The target was a MarR family transcriptional regulator from Novosphingobium.

Target sequence: MHRHRPELLPAPSRRIIMGMTKPAAITLLAWDRLLDAGARAMRAARRELKRAGLPPLEWYDILAAIDRRGPGRPRDLQAYLGIEQYNLSRLLSRMERAGLVTIMPCPGDARGQIVDLTPAGREQRAAMWPAYSTAIHHTMESRLDSDERIQLAGMLEKVA

Starting minibinder sequence: RPAITRARLVDAASNGDAEVFRRHGLDLERVARRAGYDSAEDLREAMQNGFIGVFRLNDVLSR

Folding the sequences together gives this model.
Amino acid sequence: MHRHRPELLPAPSRRIIMGMTKPAAITLLAWDRLLDAGARAMRAARRELKRAGLPPLEWYDILAAIDRRGPGRPRDLQAYLGIEQYNLSRLLSRMERAGLVTIMPCPGDARGQIVDLTPAGREQRAAMWPAYSTAIHHTMESRLDSDERIQLAGMLEKVA
Amino acid sequence: RPAITRARLVDAASNGDAEVFRRHGLDLERVARRAGYDSAEDLREAMQNGFIGVFRLNDVLSR
Repeated sequence: MHRHRPELLPAPSRRIIMGMTKPAAITLLAWDRLLDAGARAMRAARRELKRAGLPPLEWYDILAAIDRRGPGRPRDLQAYLGIEQYNLSRLLSRMERAGLVTIMPCPGDARGQIVDLTPAGREQRAAMWPAYSTAIHHTMESRLDSDERIQLAGMLEKVA
Repeated sequence: RPAITRARLVDAASNGDAEVFRRHGLDLERVARRAGYDSAEDLREAMQNGFIGVFRLNDVLSR
């Protein structure tokens, strides 16, 4: 899918009412670069996992999220990961059958569930880390020095 | 503590650089224990095996 940039437009009047001001040109460039870099990073991670014959990136993301956040409701995990509810439910069911997560009734809510990591799930995430970290090295460490990575991490936290 | 400063300290911890922590009035061993690790080396190992240690350390430093 190709990005399209409009031709240059006249700068908006600064005296138009508050809240109608268009983003600055440098903001649009940063926005474009952020989205492109993210997409490229995900493609790199998918490629390294596939080369290693490991589960898909979505499984890694789910395992890592539970590992970081602890046991929780699928709804909260969905919001954290930005995954469609139907897709997350299917992924969790497959991962439970593989023995990587447990799905238990939520205390005090008969319709709710709690998802947690099994020991096998923790081991699976650890086994996927070398391939995932190779993608990080290729997309970030081979291209940015240490100071640049520090600045990037700090700036991205501000907008997250 | 500004996000750039936290990122610098996280980088220092991953390299075992206690001097950067001291320059910011912090004790790397104490910070590692607040993040739930027995030592700075245990924290480094966790960071090297995934991102959970990185985020726990950043959370402690943001307080």

Every structure and outcome described here was predicted by computation, and none was measured in an experiment.

## Mutant 1: I4H+R6K

I4H+R6K versus the starting design: weaker predicted binding. In the binder's first helix, I4 had rested against target Q151 and G154, while R6 had formed a salt bridge with target E157. The mutant could not be placed reliably on the target, so its contacts were unknown, and either replacement could have been responsible. The starting design remained the incumbent, the best design so far and the parent of the next mutant.

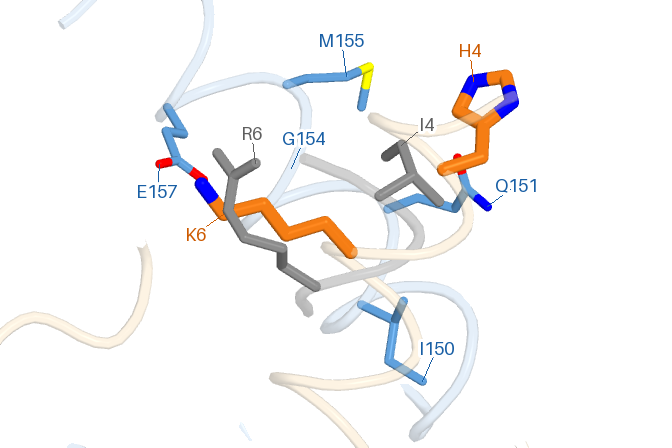
I4H+R6K laid onto the incumbent's pose near target Q151, G154 and E157, with old side chains gray, new ones orange and target residues blue. Here and below, any dashes link polar atoms that lie close in one sampled model; the text follows the consensus of the predictions, so the two can differ.

## Mutant 2: I52W

When I52W was modeled, the complex with the target was destabilized. I52, in the binder's fifth helix, had leaned on target R68, but with tryptophan no dependable binding arrangement emerged. The much larger indole ring may have been hard to accommodate there, and it was not kept.

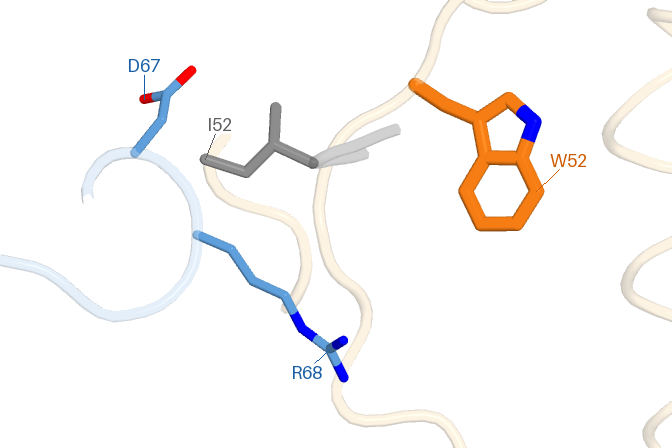
I52W superimposed on the incumbent's pose, beside target D67 and R68.

## Mutant 3: R6K+F55D

R6K+F55D was expected to weaken the complex. It altered both the binder's salt bridge to target E157 and the fifth-helix ring that lay against target R68, and the resulting pose was uncertain. Aspartate might seem a natural partner for arginine, but it offers far less packing surface than phenylalanine. Its effect could not be separated from that of R6K, and both were dropped.

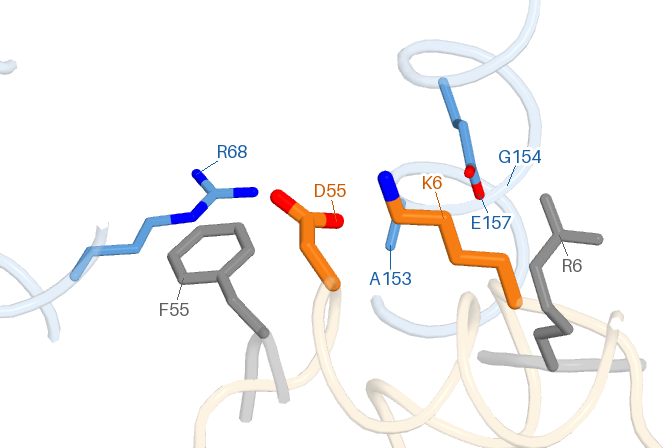
R6K+F55D laid onto the incumbent's pose, with target R68, A153, G154 and E157.

## Mutant 4: R1D

R1D versus the incumbent: stronger predicted binding. At the binder's N-terminus, R1 had made no lasting contact with the target, whereas D1 formed a salt bridge with target K158. Reversing the charge plausibly turned a repulsion into an attraction. Contacts also appeared elsewhere: binder A3 settled against target K158, and binder D59 made a salt bridge with target R68. This mutant became the incumbent.

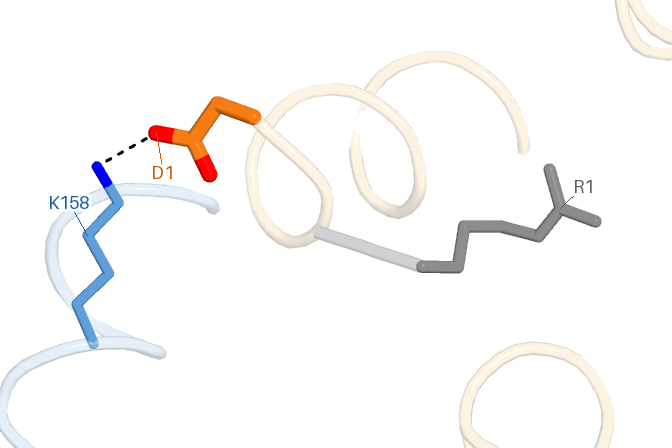
R1D beside target K158, with the previous binder laid onto the new pose.

## Mutant 5: F55I+S62D

Modeling F55I+S62D destabilized the complex. Binder I55 still lay against target R68, as the phenylalanine had. Further along the fifth helix, S62 had only grazed target E157, and D62 now put a negative charge close to that glutamate. Repulsion was a plausible cause, although losing the aromatic ring could also have mattered. The incumbent stayed.

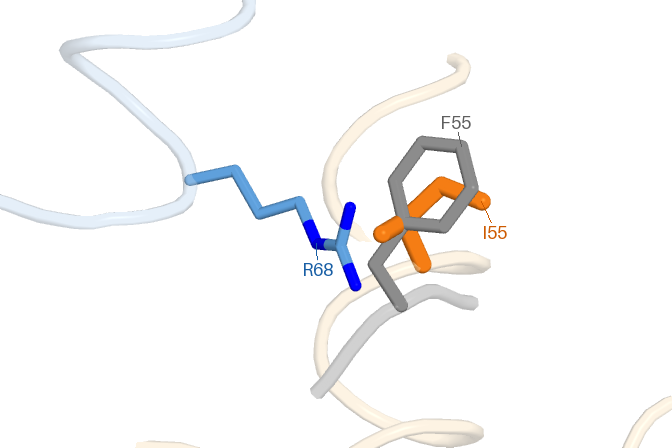
The F55I replacement next to target R68.

## Mutant 6: D1K+A3Q+G50L

D1K+A3Q+G50L was expected to weaken the complex greatly. D1K removed the acidic partner of target K158, A3Q enlarged a residue nestled against target G154, E157 and K158, and G50L added bulk to a binder loop skimming target Y60, R125 and W129. Each was a possible liability, but the mutant had no trustworthy pose to help distinguish them. None was carried forward.

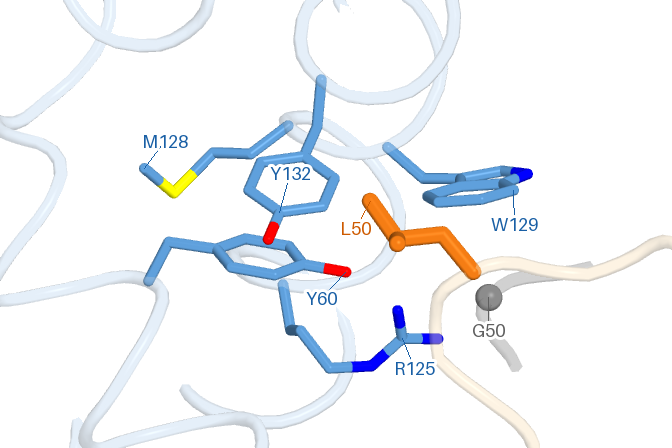
G50L laid onto the incumbent's pose among target Y60, R125, M128, W129 and Y132.

## Mutant 7: A18P+F55H+R63Q

A18P+F55H+R63Q versus the incumbent: stronger computed binding. Binder H55 preserved the packing against target R68 and added a hydrogen bond to it, as an uncharged imidazole ring can. Binder positions 18, in the second helix, and 63, at the C-terminus, had no persistent target contact before or after. The hydrogen bond was the visible gain, but that did not establish which replacement helped. All three entered the new incumbent.

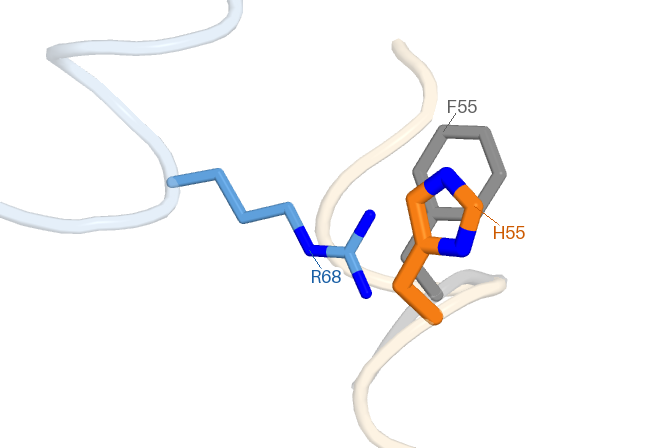
The F55H replacement beside target R68.

## Mutant 8: I4E+R6K+D11M

When I4E+R6K+D11M was modeled, the complex was severely destabilized. All three positions lay in the binder's first helix, where I4 had met target Q151 and G154, R6 had paired with target E157, and D11 had touched target I150. A charge at the packing position 4 may have been costly, but the mutant's placement was too uncertain to confirm this. The incumbent was retained.

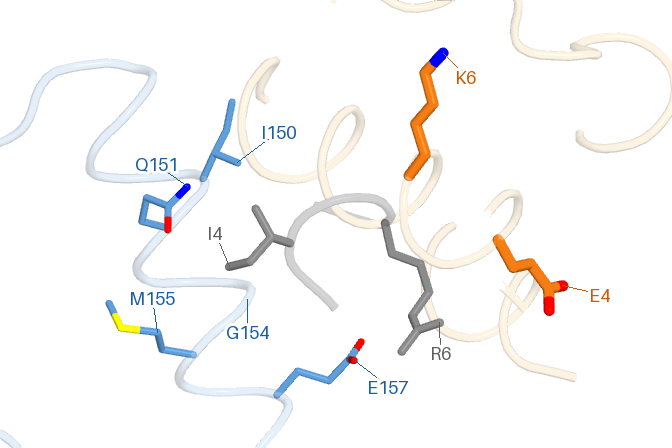
I4E+R6K superimposed on the incumbent's pose, near target I150, Q151, G154 and E157.

## Mutant 9: N49L

N49L alone was expected to make the complex much weaker. Binder N49, in the loop between the fourth and fifth helices, had made a backbone hydrogen bond with target R125, and the mutant yielded no reliable pose. A backbone bond can still depend on a side chain that shapes the loop. Asparagine accommodates turn conformations that leucine favors less, which may explain the loss. N49 stayed.

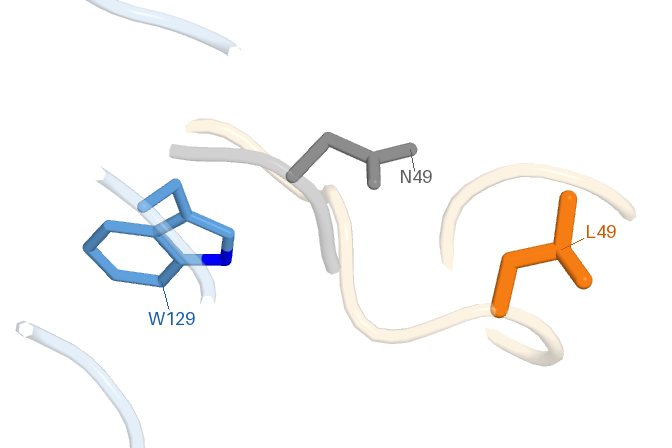
N49L laid onto the incumbent's pose, near target W129.

## Mutant 10: I4T+N49E

I4T+N49E versus the incumbent: weaker predicted binding. Where binder I4 had sat against target Q151 and G154, the smaller, more polar T4 only brushed them and target I150. Binder E49 retained the backbone hydrogen bond to target R125. The contacts thus pointed toward reduced packing at position 4, without clearing N49E, and neither replacement was kept.

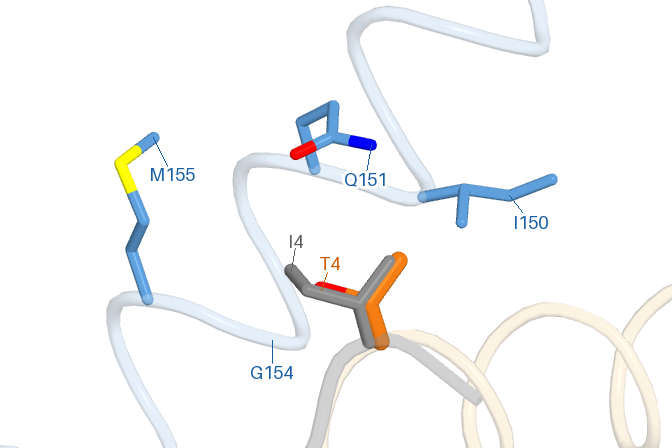
I4T facing target I150, Q151, G154 and M155.

## Mutant 11: G50L

When G50L was modeled by itself, the complex was greatly destabilized. Binder G50 had made only glancing contact with target R125 and W129. Leucine gained packing against that tryptophan, but two neighboring backbone hydrogen bonds disappeared: binder Q48 to target W129, and binder N49 to target R125. Glycine's small size or conformational freedom probably let the loop sit where those bonds could form, and the added hydrophobic contact apparently did not repay their loss. The incumbent kept G50.

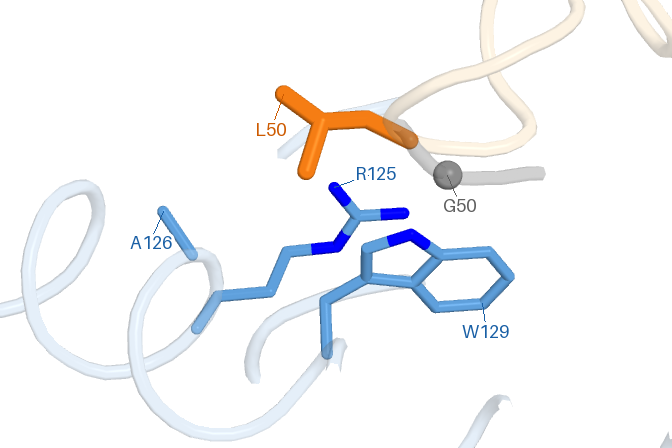
G50L with target R125, A126 and W129.

## Mutant 12: I4L+R6K

I4L+R6K was expected to weaken the complex sharply. Both replacements were conservative, yet the mutant could not be positioned with confidence. Leucine branches differently from the isoleucine that had fitted against target Q151 and G154, and lysine lacks the guanidinium group that had engaged target E157. Shape may therefore have mattered at one or both sites, beyond hydrophobicity or charge. The pair was discarded.

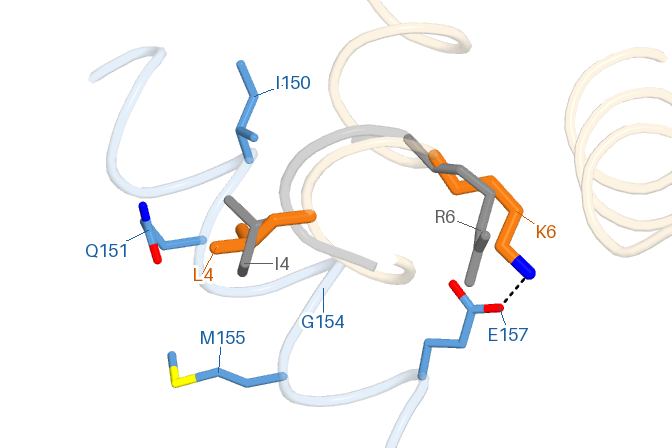
I4L+R6K near target I150, Q151, G154, M155 and E157.

## Mutant 13: A7S+F51L

A7S+F51L versus the incumbent: far weaker modeled binding. Binder A7 had contacted target I150, while F51, in the binder's fifth helix, had nestled among target Y60, W129, Y132 and I136. Leucine might have filled that largely aromatic patch poorly, and serine might have been too polar beside an isoleucine. With no dependable pose and two replacements at once, neither explanation could be singled out. The incumbent stood.

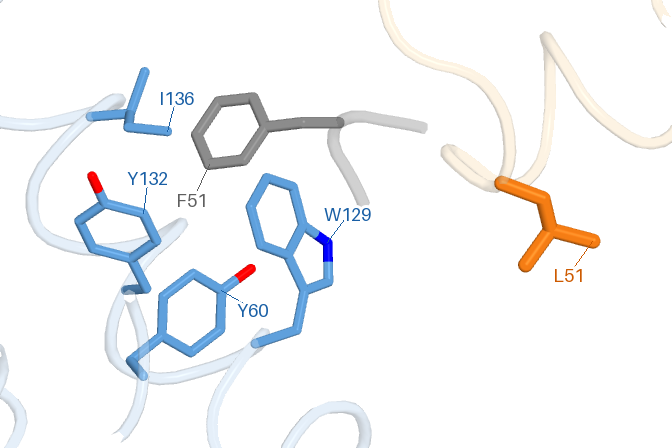
F51L laid onto the incumbent's pose among target Y60, W129, Y132 and I136.

## Mutant 14: I52E+H55F

When I52E+H55F was modeled, the complex was greatly stabilized. Binder I52 had touched target D67 and R68, whereas E52 lay against the arginine alone. Restoring binder F55 kept the packing against target R68 but gave up the hydrogen bond, which was evidently dispensable in this setting. Glutamate may have suited the nearby positive charge, but no salt bridge from E52 appeared, and the contacts did not explain so large a gain. Both replacements passed into the incumbent.

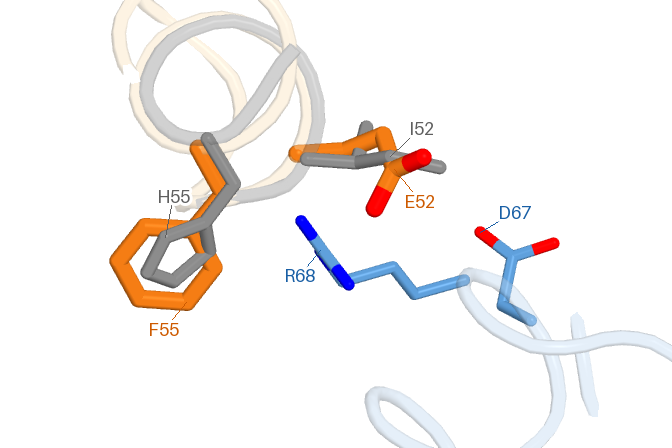
I52E+H55F beside target D67 and R68.

## Mutant 15: D1W+A3R+D11M

D1W+A3R+D11M was expected to leave the complex far weaker. Binder W1 lost the salt bridge to target K158 and found no stable contact instead. Binder R3 still met target G154, E157 and K158, and binder M11 still met target I150, but binder I4 lost its contact with target G154. Removing an acid and adding a base near the target's lysine may have unsettled the first helix, although the individual effects were unresolved. The incumbent was unchanged.

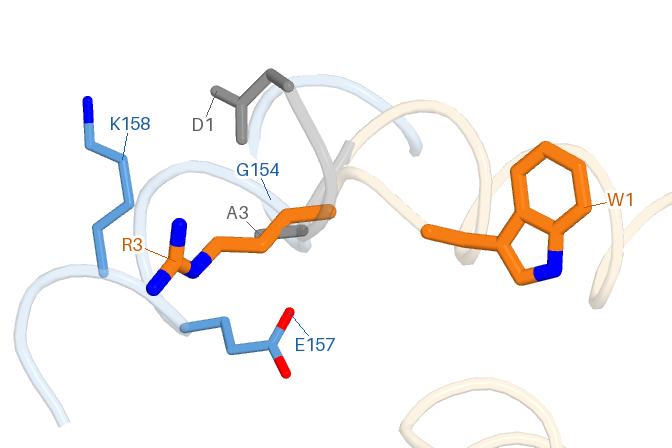
D1W+A3R near target G154, E157 and K158.

## Mutant 16: I4G+S62T

I4G+S62T versus the incumbent: much weaker predicted binding. Glycine removed the binder side chain that had covered target Q151 and G154, and it also tends to loosen helices. Binder S62 had no consistent target contact in the incumbent, making I4G the likelier cause, though the mutant gave no reliable pose to check this against. Neither replacement was adopted.

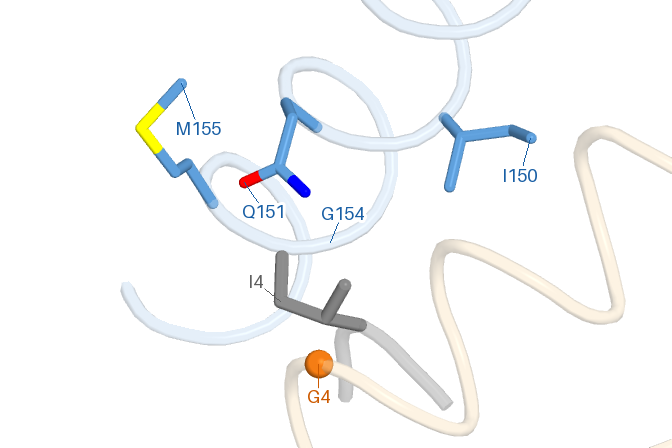
I4G superimposed on the incumbent's pose, with target I150, Q151, G154 and M155.

## The best design and what the target favored

Mutant 14 ranked best overall, far above the starting design, and its interface was predicted with confidence. It differed from the start by R1D+A18P+I52E+R63Q, position 55 having returned to phenylalanine.

Final sequence: DPAITRARLVDAASNGDPEVFRRHGLDLERVARRAGYDSAEDLREAMQNGFEGVFRLNDVLSQ

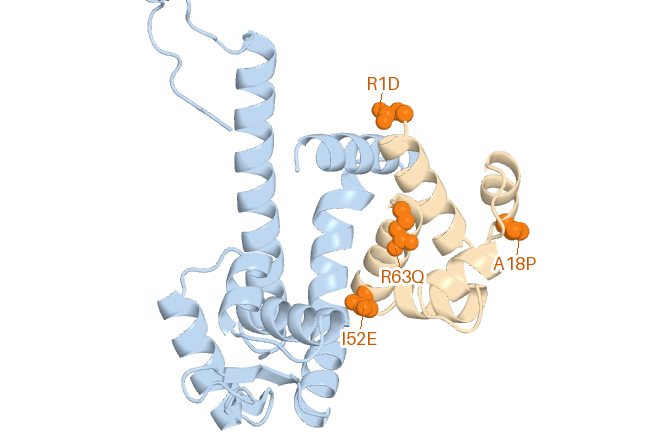
The whole final complex, with the target pale blue, the binder pale orange and side chains that differ from the start as orange spheres.

Along the target helix bearing I150 to K158, the predictions favored close packing accompanied by complementary charges. An acid at binder position 1 paired with target K158, and binder R6 with target E157. Small A3 and branched, hydrophobic I4 on the binder covered target G154, while binder A7, R8 and D11 gathered around target I150. Every mutant that altered I4 or R6 ranked lower, although neither position was changed alone.

On the rest of the site, the predictions favored binder N49 and G50 in the loop, with the backbone hydrogen bonds from Q48 and N49 to target W129 and R125 intact. The best design kept aromatic F51 against target Y60, W129, Y132 and I136, and it surrounded target R68 with a ring at binder position 55 and acids at 52 and 59.

The clearest things to avoid, each tested singly, were leucine at binder position 49 or 50 and tryptophan at 52. More tentatively, the predictions for combined replacements argued against positive charge near target K158, an extra acid near target E157, and a smaller or polar side chain at binder position 4.